# Nanobody mutations against a T9SS C-terminal target domain-containing protein

Target, from *Chryseotalea sanaruensis*: MTNARSLQITPDCDQFNVKVTVDQNNKVVLEVTGLKGKQLLHLVGNKGFAKQNISEEELNNLGKGSYVLIVIDQKGSENFCQKHVDFTIN

Starting nanobody, numbered sequentially: QVQLVEYGGGSVQAGGYLRLSCVASGSISGLYAMGWYRQAPGKERELVASIFADGGTRYADSVKGRFTISRDNAKNTVYLQMNSLKPEDTAVYYCAAPLPGSEGSMYWGQGTQVTVSS

Structure prediction before any mutation:
């Protein structure tokens, strides 16, 4: 009898990938691949700005600073993938 | 609504250590991020460390390798272990958590003073 609890079972997150770039106009470009559920975006900034469920439009109105974007693929209440992506607005 | 209270500040000599605690009045397990910020006299408040819901962490360059943020969801507490303290670490340290879903601001604790003497 196998002991399934001793296996390292991660959610199916290996194909969930996130890339953030900031173009020459300080426009934040978010690329998400492998999304299978609801996309959620949260932001934390080094100066204390923080916003749950931030929109792409709001990302393009950020002040100068360093930020972490938390990108979530919410596939169910206990089934999600998460990535953290750093970027800077100069 | 979450209320945050910091503990563990104090005065130490350079090279010493302190451990800060931030006790929340409600569950922190649903919060996507929590963090420690600090403000020295005459300076802007700056991020020291963040911890995310999945346990991921981020640190300011000035503290990386010396400070460690951690979380105990069962105790609704976030910690900051501060090692190899320098006079430049002297500041009021604040625990912070994001406000739910609205403006770009945070709940802040009252702050705890850390003083590092040479």
């Amino acid at each position: 009898m196998t002991n399934a609890r001793s296996l390292q079972i991660t959610p199916d997150c290996d194909q969930f990938n996130v890339k953030v770039t900031v173009d020459q106009n300080n426009k934040v470009v978010l690329e998400v691949t492998g999304l299978k559920g609801k996309q959620l975006l949260h932001l934390v900034g080094n100066k204390g700005f923080a916003k749950q469920n931030i929109s792409e439009e709001e990302l393009n109105n950020l002040g100068k600073g360093s930020y972490v974007l938390i990108v979530i693929d919410q596939k169910g209440s206990e089934n999600f993938c998460q990535k953290h992506v750093d970027f800077t607005i100069n | 609504q979450v209320q945050l209270v910091e503990y563990g500040g104090g005065s130490v000599q350079a090279g010493g250590y302190l451990r800060l605690s931030c006790v929340a009045s409600g569950s922190i397990s649903g919060l996507y991020a929590m963090g420690w910020y600090r403000q020295a006299p005459g300076k802007e408040r700056e991020l020291v460390a963040s911890i995310f819901a999945d346990g991921g962490t981020r640190y300011a360059d000035s503290v990386k390798g010396r400070f460690t943020i951690s979380r105990d969801n069962a105790k609704n507490t976030v910690y900051l272990q501060m090692n190899s303290l320098k006079p430049e670490d002297t500041a009021v340290y604040y625990c912070a958590a994001p406000l739910p879903g609205s403006e770009g601001s945070m709940y802040w604790g009252q702050g705890t003073q850390v003083t590092v003497s040479s």

All structures and binding outcomes here come from computation, not measurement.

## Step 1: tyrosine 32 to alanine, phenylalanine 52 to tyrosine, proline 98 to threonine

The binder's Tyr32 (CDR1) contacts the target's His42, Val44, Gln52 and Ile70. Its Phe52 (CDR2) rests on target Val68, Ile70 and His84, and its Pro98 (CDR3) on target Ala50. This variant is predicted to lose much of the starting affinity. No reliable pose emerges; losing Tyr32's broad contact is one possible cause.

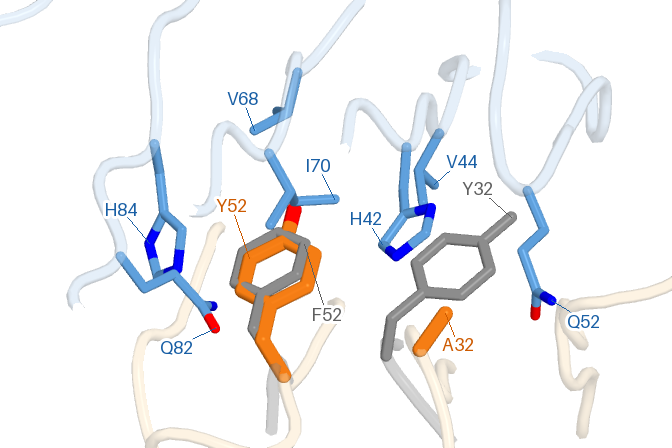
Tyrosine 32 to alanine and phenylalanine 52 to tyrosine, overlaid on the earlier pose near target His42, Ile70 and His84 (old side chains gray, new orange, target blue). These views use one predicted model apiece and draw its polar contacts as dashes; a bond that most other predictions lack is treated as absent in the text.

## Step 2: serine 105 to alanine

Ser105 in CDR3 shares a backbone hydrogen bond with target Ala50. The variant shows a large loss in computed affinity and no dependable pose. Alanine could make the same bond, so the contacts leave this unexplained.

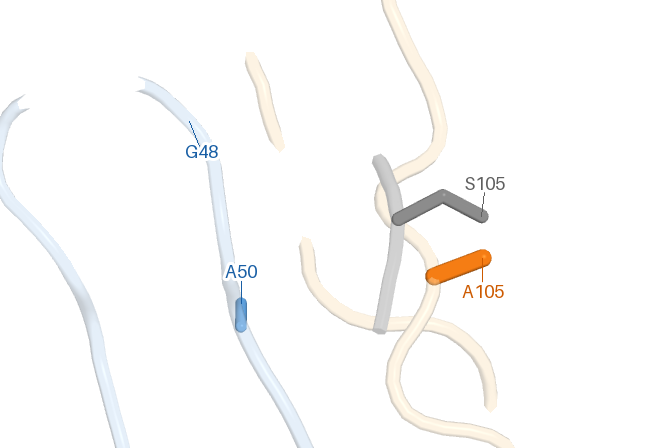
Serine 105 to alanine, beside target Gly48 and Ala50.

## Step 3: methionine 106 to asparagine

Met106 in CDR3 lies against target Ala50. The predicted outcome is improved engagement, making this the running best. Asn106 hydrogen-bonds to the backbone of target Gly48, and a more compact side chain may fit this strand better.

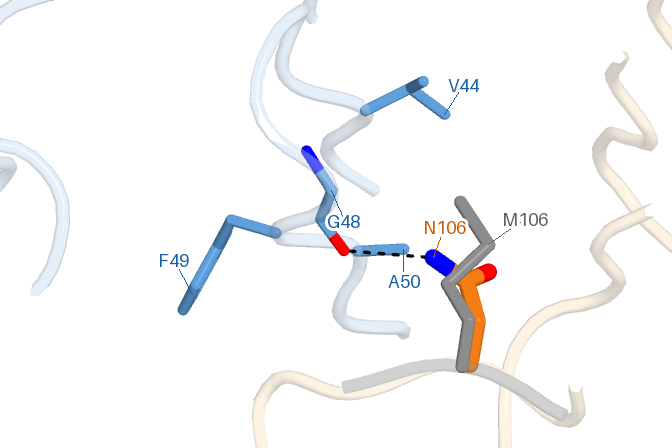
Methionine 106 to asparagine, near target Gly48 and Ala50.

## Step 4: tyrosine 32 to threonine, alanine 53 to tyrosine, aspartate 54 to threonine

Tyr32 now contacts target His42, Lys51, Gln52 and Ile70. In CDR2, Ala53 grazes target Gln82, while Asp54 touches it and hydrogen-bonds to target His84. Modelled binding falls far behind the running best. The pose is uncertain, perhaps because threonine replaces neither the ring nor the carboxylate.

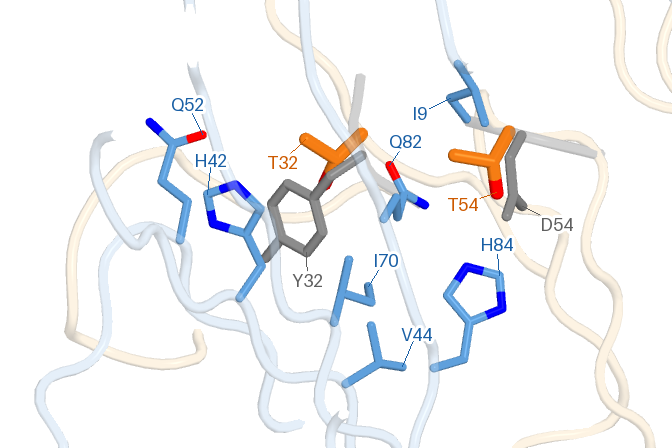
Tyrosine 32 and aspartate 54 to threonine, overlaid on the earlier pose near target His42, Gln82 and His84.

## Step 5: alanine 53 to asparagine

Ala53 only just reaches target Gln82. With asparagine, the binder is predicted to bind more tightly, and the mutation is kept. Asn53 hydrogen-bonds to that glutamine, plausibly outweighing Tyr32's lost bond to the backbone of target Gln52.

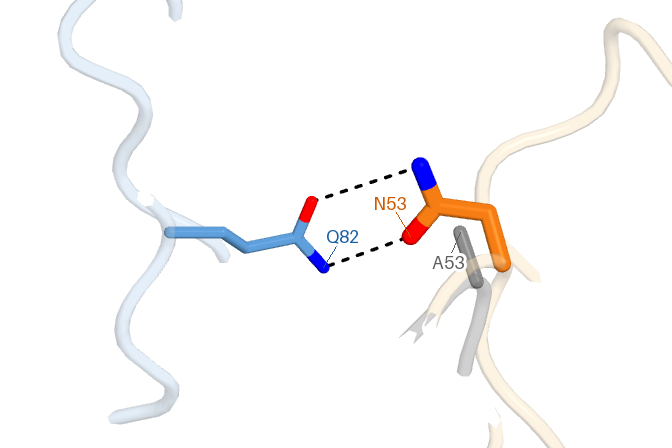
Alanine 53 to asparagine, beside target Gln82.

## Step 6: arginine 58 to leucine

Arg58 in CDR2 touches target Val68 and forms a salt bridge with target Asp86. Leucine is strongly unfavorable for predicted binding and yields no trustworthy pose. This design may depend on the charge pair.

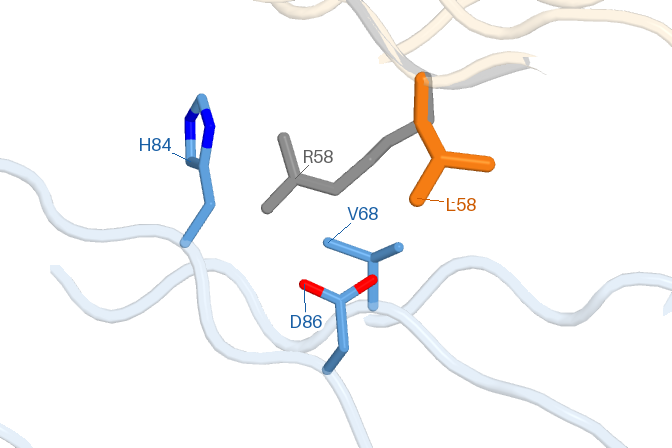
Arginine 58 to leucine, overlaid on the earlier pose near target Val68, His84 and Asp86.

## Step 7: serine 50 to arginine, aspartate 54 to tyrosine, asparagine 106 to serine

Ser50 in CDR2 brushes target Val44; Asp54 and Asn106 hydrogen-bond to target His84 and Gly48, respectively. The variant is expected to lose affinity heavily. Its placement is unresolved, and either added bulk or lost hydrogen bonds could be responsible.

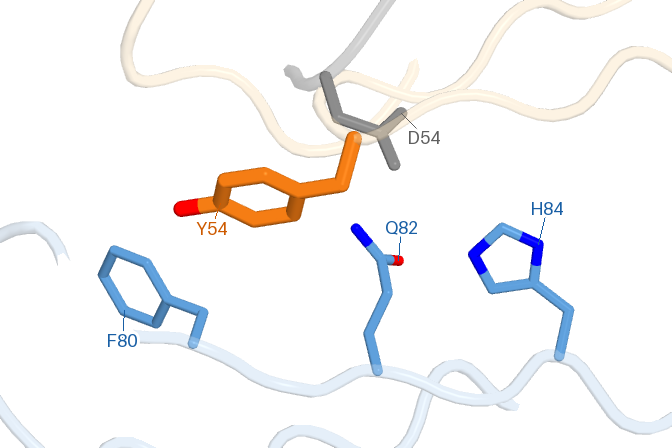
Aspartate 54 to tyrosine, near target Phe80, Gln82 and His84.

## Step 8: aspartate 54 to asparagine

Asp54 sits against target Gln82 and bonds to target His84. The computed result is a steep drop in affinity, without a credible pose. Asparagine is nearly the same shape, suggesting that the charge or the second acceptor oxygen matters.

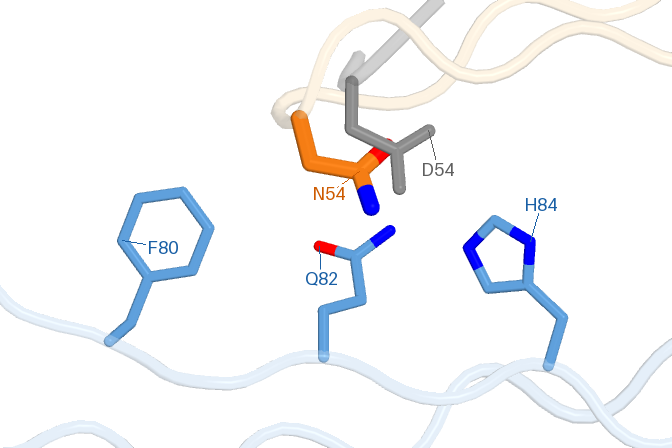
Aspartate 54 to asparagine, near target Gln82 and His84.

## Step 9: alanine 33 to phenylalanine, proline 98 to leucine, glycine 104 to asparagine

Ala33 in CDR1 skims target Val44 and Ile70. In CDR3, Pro98 contacts target Ala50 and Gln52, and Gly104 lightly touches target Phe49, Ala50 and Lys51. Predicted engagement improves, and all three mutations carry forward.

Phe33 packs against target Val44, Leu98 rests on target Gln52, and Asn104 grazes that glutamine. The binder's Leu99 backbone gains a hydrogen bond to target Gln52, and Arg58 gains one to target His84, while Asn53 and Ser105 lose theirs. Fuller hydrophobic packing may help, but no single mutation can be credited.

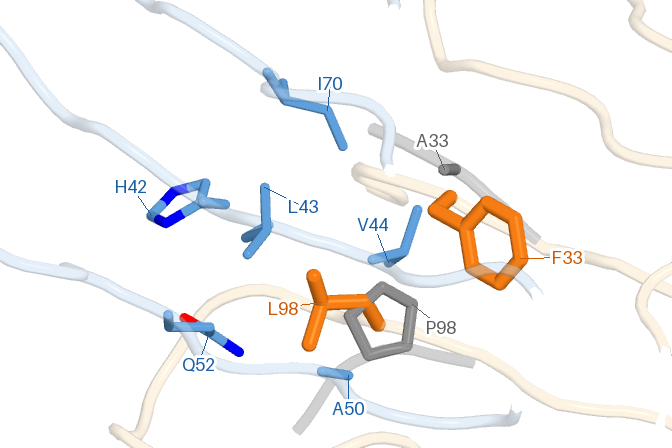
Proline 98 to leucine and alanine 33 to phenylalanine near target Val44 and Gln52, with the old binder overlaid on the new pose.

## Step 10: arginine 58 to leucine

Arg58 now lies across target Val68, His84 and Asp86, hydrogen-bonding to the histidine and pairing with the aspartate. Modelled binding trails the running best by a wide margin. No reliable pose forms, possibly because nothing offsets the lost polar bonds.

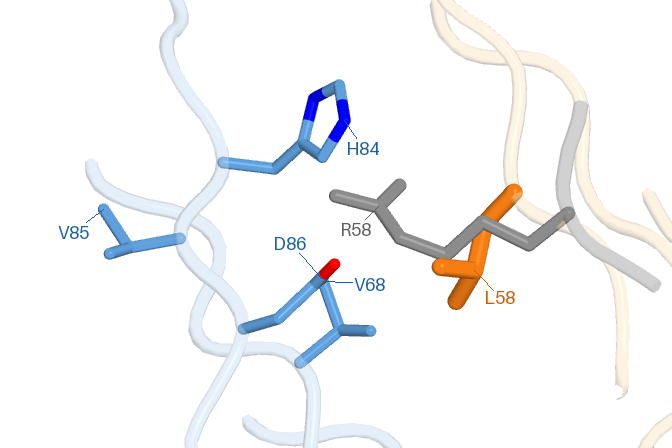
Arginine 58 to leucine, near target Val68, His84 and Asp86.

## Step 11: arginine 58 to leucine, leucine 99 to glycine, asparagine 106 to leucine

Arg58 has the same contacts. In CDR3, Leu99's backbone bonds to target Gln52, and Asn106 now rests on target Ala50. With these mutations, the binder appears in the model to bind more tightly and becomes the running best.

Leu58 covers target Val68, His84 and Asp86, Gly99 keeps the backbone bond, and Leu106 lies on target Gly48 and Ala50. New hydrogen bonds join Tyr32 to target Gln82, Arg45 to target Lys47 and Ser102 to target Gln52; Asp54 loses its bond to target His84. Since Leu58 alone fares badly, the CDR3 mutations probably compensate, perhaps by letting the binder settle differently.

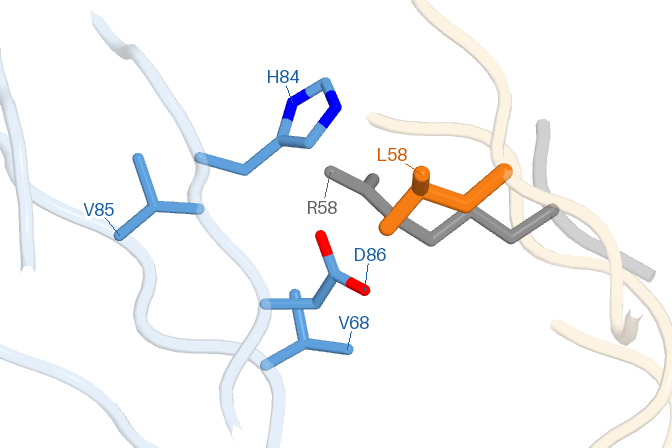
Arginine 58 to leucine, shown with target Val68, His84, Val85 and Asp86.

## Step 12: phenylalanine 33 to tyrosine, aspartate 54 to serine, leucine 106 to arginine

Phe33 contacts target Val44, Asp54 grazes target Gln82, and Leu106 covers target Gly48 and Ala50. The combination is very unfavorable for predicted binding and leaves the pose uncertain. Burying a hydroxyl or a charge against these nonpolar residues may be costly.

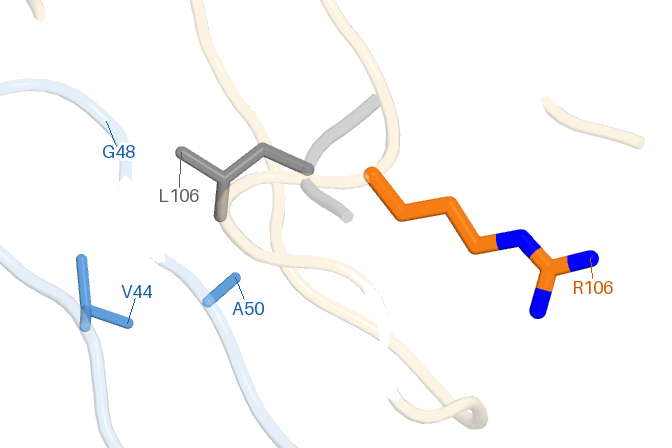
Leucine 106 to arginine, overlaid on the earlier pose near target Gly48 and Ala50.

## Step 13: phenylalanine 52 to leucine, leucine 58 to isoleucine, serine 105 to threonine

Phe52 rests on target Val68, Ile70 and His84, Leu58 spans target Val68, His84 and Asp86, and Ser105 brushes target Ala50. The variant is predicted to lose substantial affinity.

Leu52 and Ile58 both leave target Val68, which Phe33 now touches, and Thr105 makes no lasting contact. Tyr32 and Tyr37 lose their hydrogen bonds to target Gln82 and Gly45. The reshaped side chains may shift the whole interface.

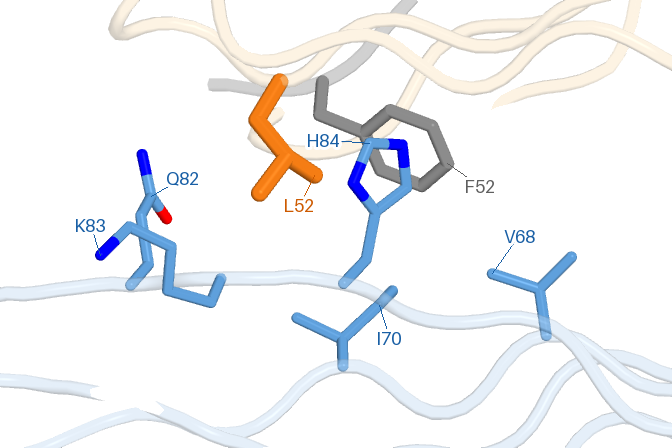
Phenylalanine 52 to leucine, near target Val68, Ile70 and His84.

## Step 14: aspartate 54 to asparagine, asparagine 104 to threonine, leucine 106 to lysine

Asp54 skims target Gln82, Asn104 now touches target Lys51 and bonds to the backbone of target Gln52, and Leu106 covers target Gly48 and Ala50. Computed affinity falls sharply, with no dependable pose. Asn54 was harmful alone earlier, and Lys106 may also be repelled by the target's nearby lysines.

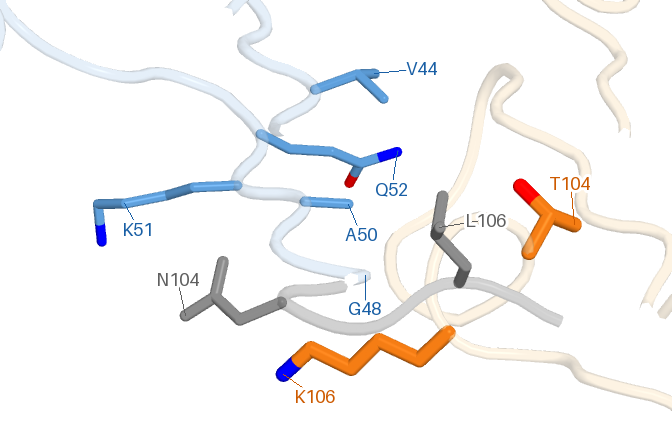
Leucine 106 to lysine and asparagine 104 to threonine, near target Gly48, Ala50, Lys51 and Gln52.

## Step 15: leucine 98 to tryptophan

Leu98 touches target Gln52. The modelled outcome is a large loss of engagement. Trp98 spreads across target His42, Leu43, Val44, Ala50, Lys51, Gln52 and Ile70, yet framework contacts from Tyr37 and Arg45 to the target's Asn46–Lys47 loop disappear. The bulky ring may act as a wedge, gaining local contact at the expense of overall fit.

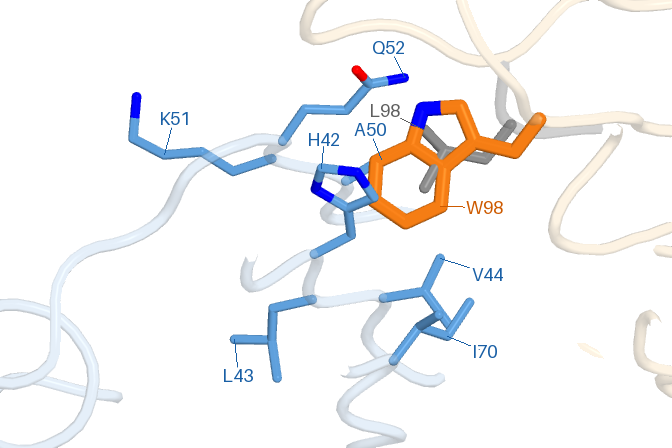
Leucine 98 to tryptophan, among target His42, Val44, Gln52 and Ile70.

## Step 16: tyrosine 32 to arginine, leucine 58 to isoleucine, leucine 106 to phenylalanine

Tyr32 contacts target His42, Gln52 and Ile72, and its backbone bonds to target Gln82. Leu58 lies on target Val68, His84 and Asp86, and Leu106 on target Gly48 and Ala50. Predicted binding is far weaker than for the running best. No credible pose emerges; losing the ring at 32 or crowding 106 could explain it.

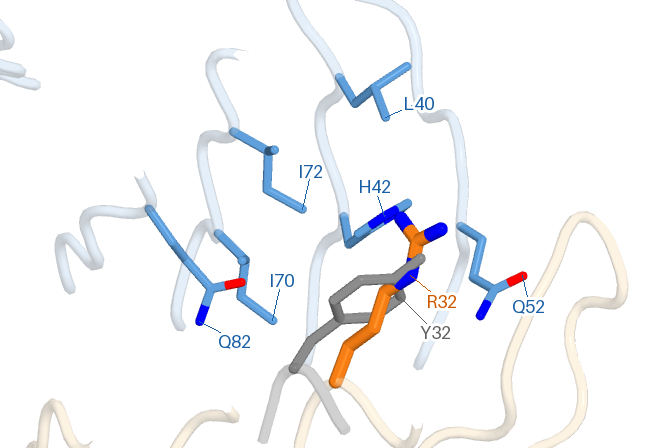
Tyrosine 32 to arginine, near target His42, Gln52 and Ile72.

## The overall best

The step 11 design is the best, with a confidently modelled interface and far better predicted binding than the start. It carries Phe33, Asn53, Leu58, Leu98, Gly99, Asn104 and Leu106.

Final sequence: QVQLVEYGGGSVQAGGYLRLSCVASGSISGLYFMGWYRQAPGKERELVASIFNDGGTLYADSVKGRFTISRDNAKNTVYLQMNSLKPEDTAVYYCAALGPGSENSLYWGQGTQVTVSS

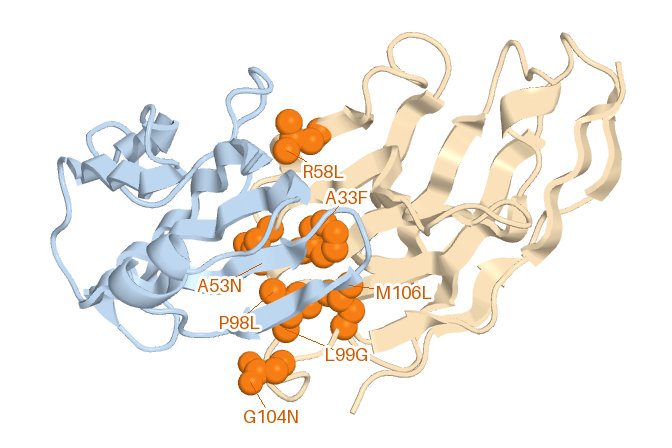
The final complex, with the target pale blue, the binder pale orange and side chains that differ from the start as orange spheres.

## What this target wants

The predictions favor aromatic rings at binder positions 32, 33 and 52, covering the target's strands around His42, Val44, Val68, Ile70 and Ile72. In CDR3 they favor medium-sized leucines at 98 and 106, with Gly99, Ser102 and Asn104 hydrogen-bonding to target Gln52, although these residues were not tested individually. Framework Tyr37, Glu44, Arg45, Leu47 and Trp108 hold the target's Gly45–Gly48 turn, including a salt bridge from Glu44 to target Lys47.

In CDR2, the models prefer asparagine at 53, which ends up against target Phe80, and aspartate at 54, even though its final contact is slight. Position 58 needs arginine unless leucine comes with the accompanying CDR3 mutations.

The predictions argue against tryptophan at 98, asparagine at 54 and alanine at 105, each costly alone. Replacing Tyr32 or Phe52, or putting a positive charge at 106, also looks risky, though that evidence comes only from combined mutations.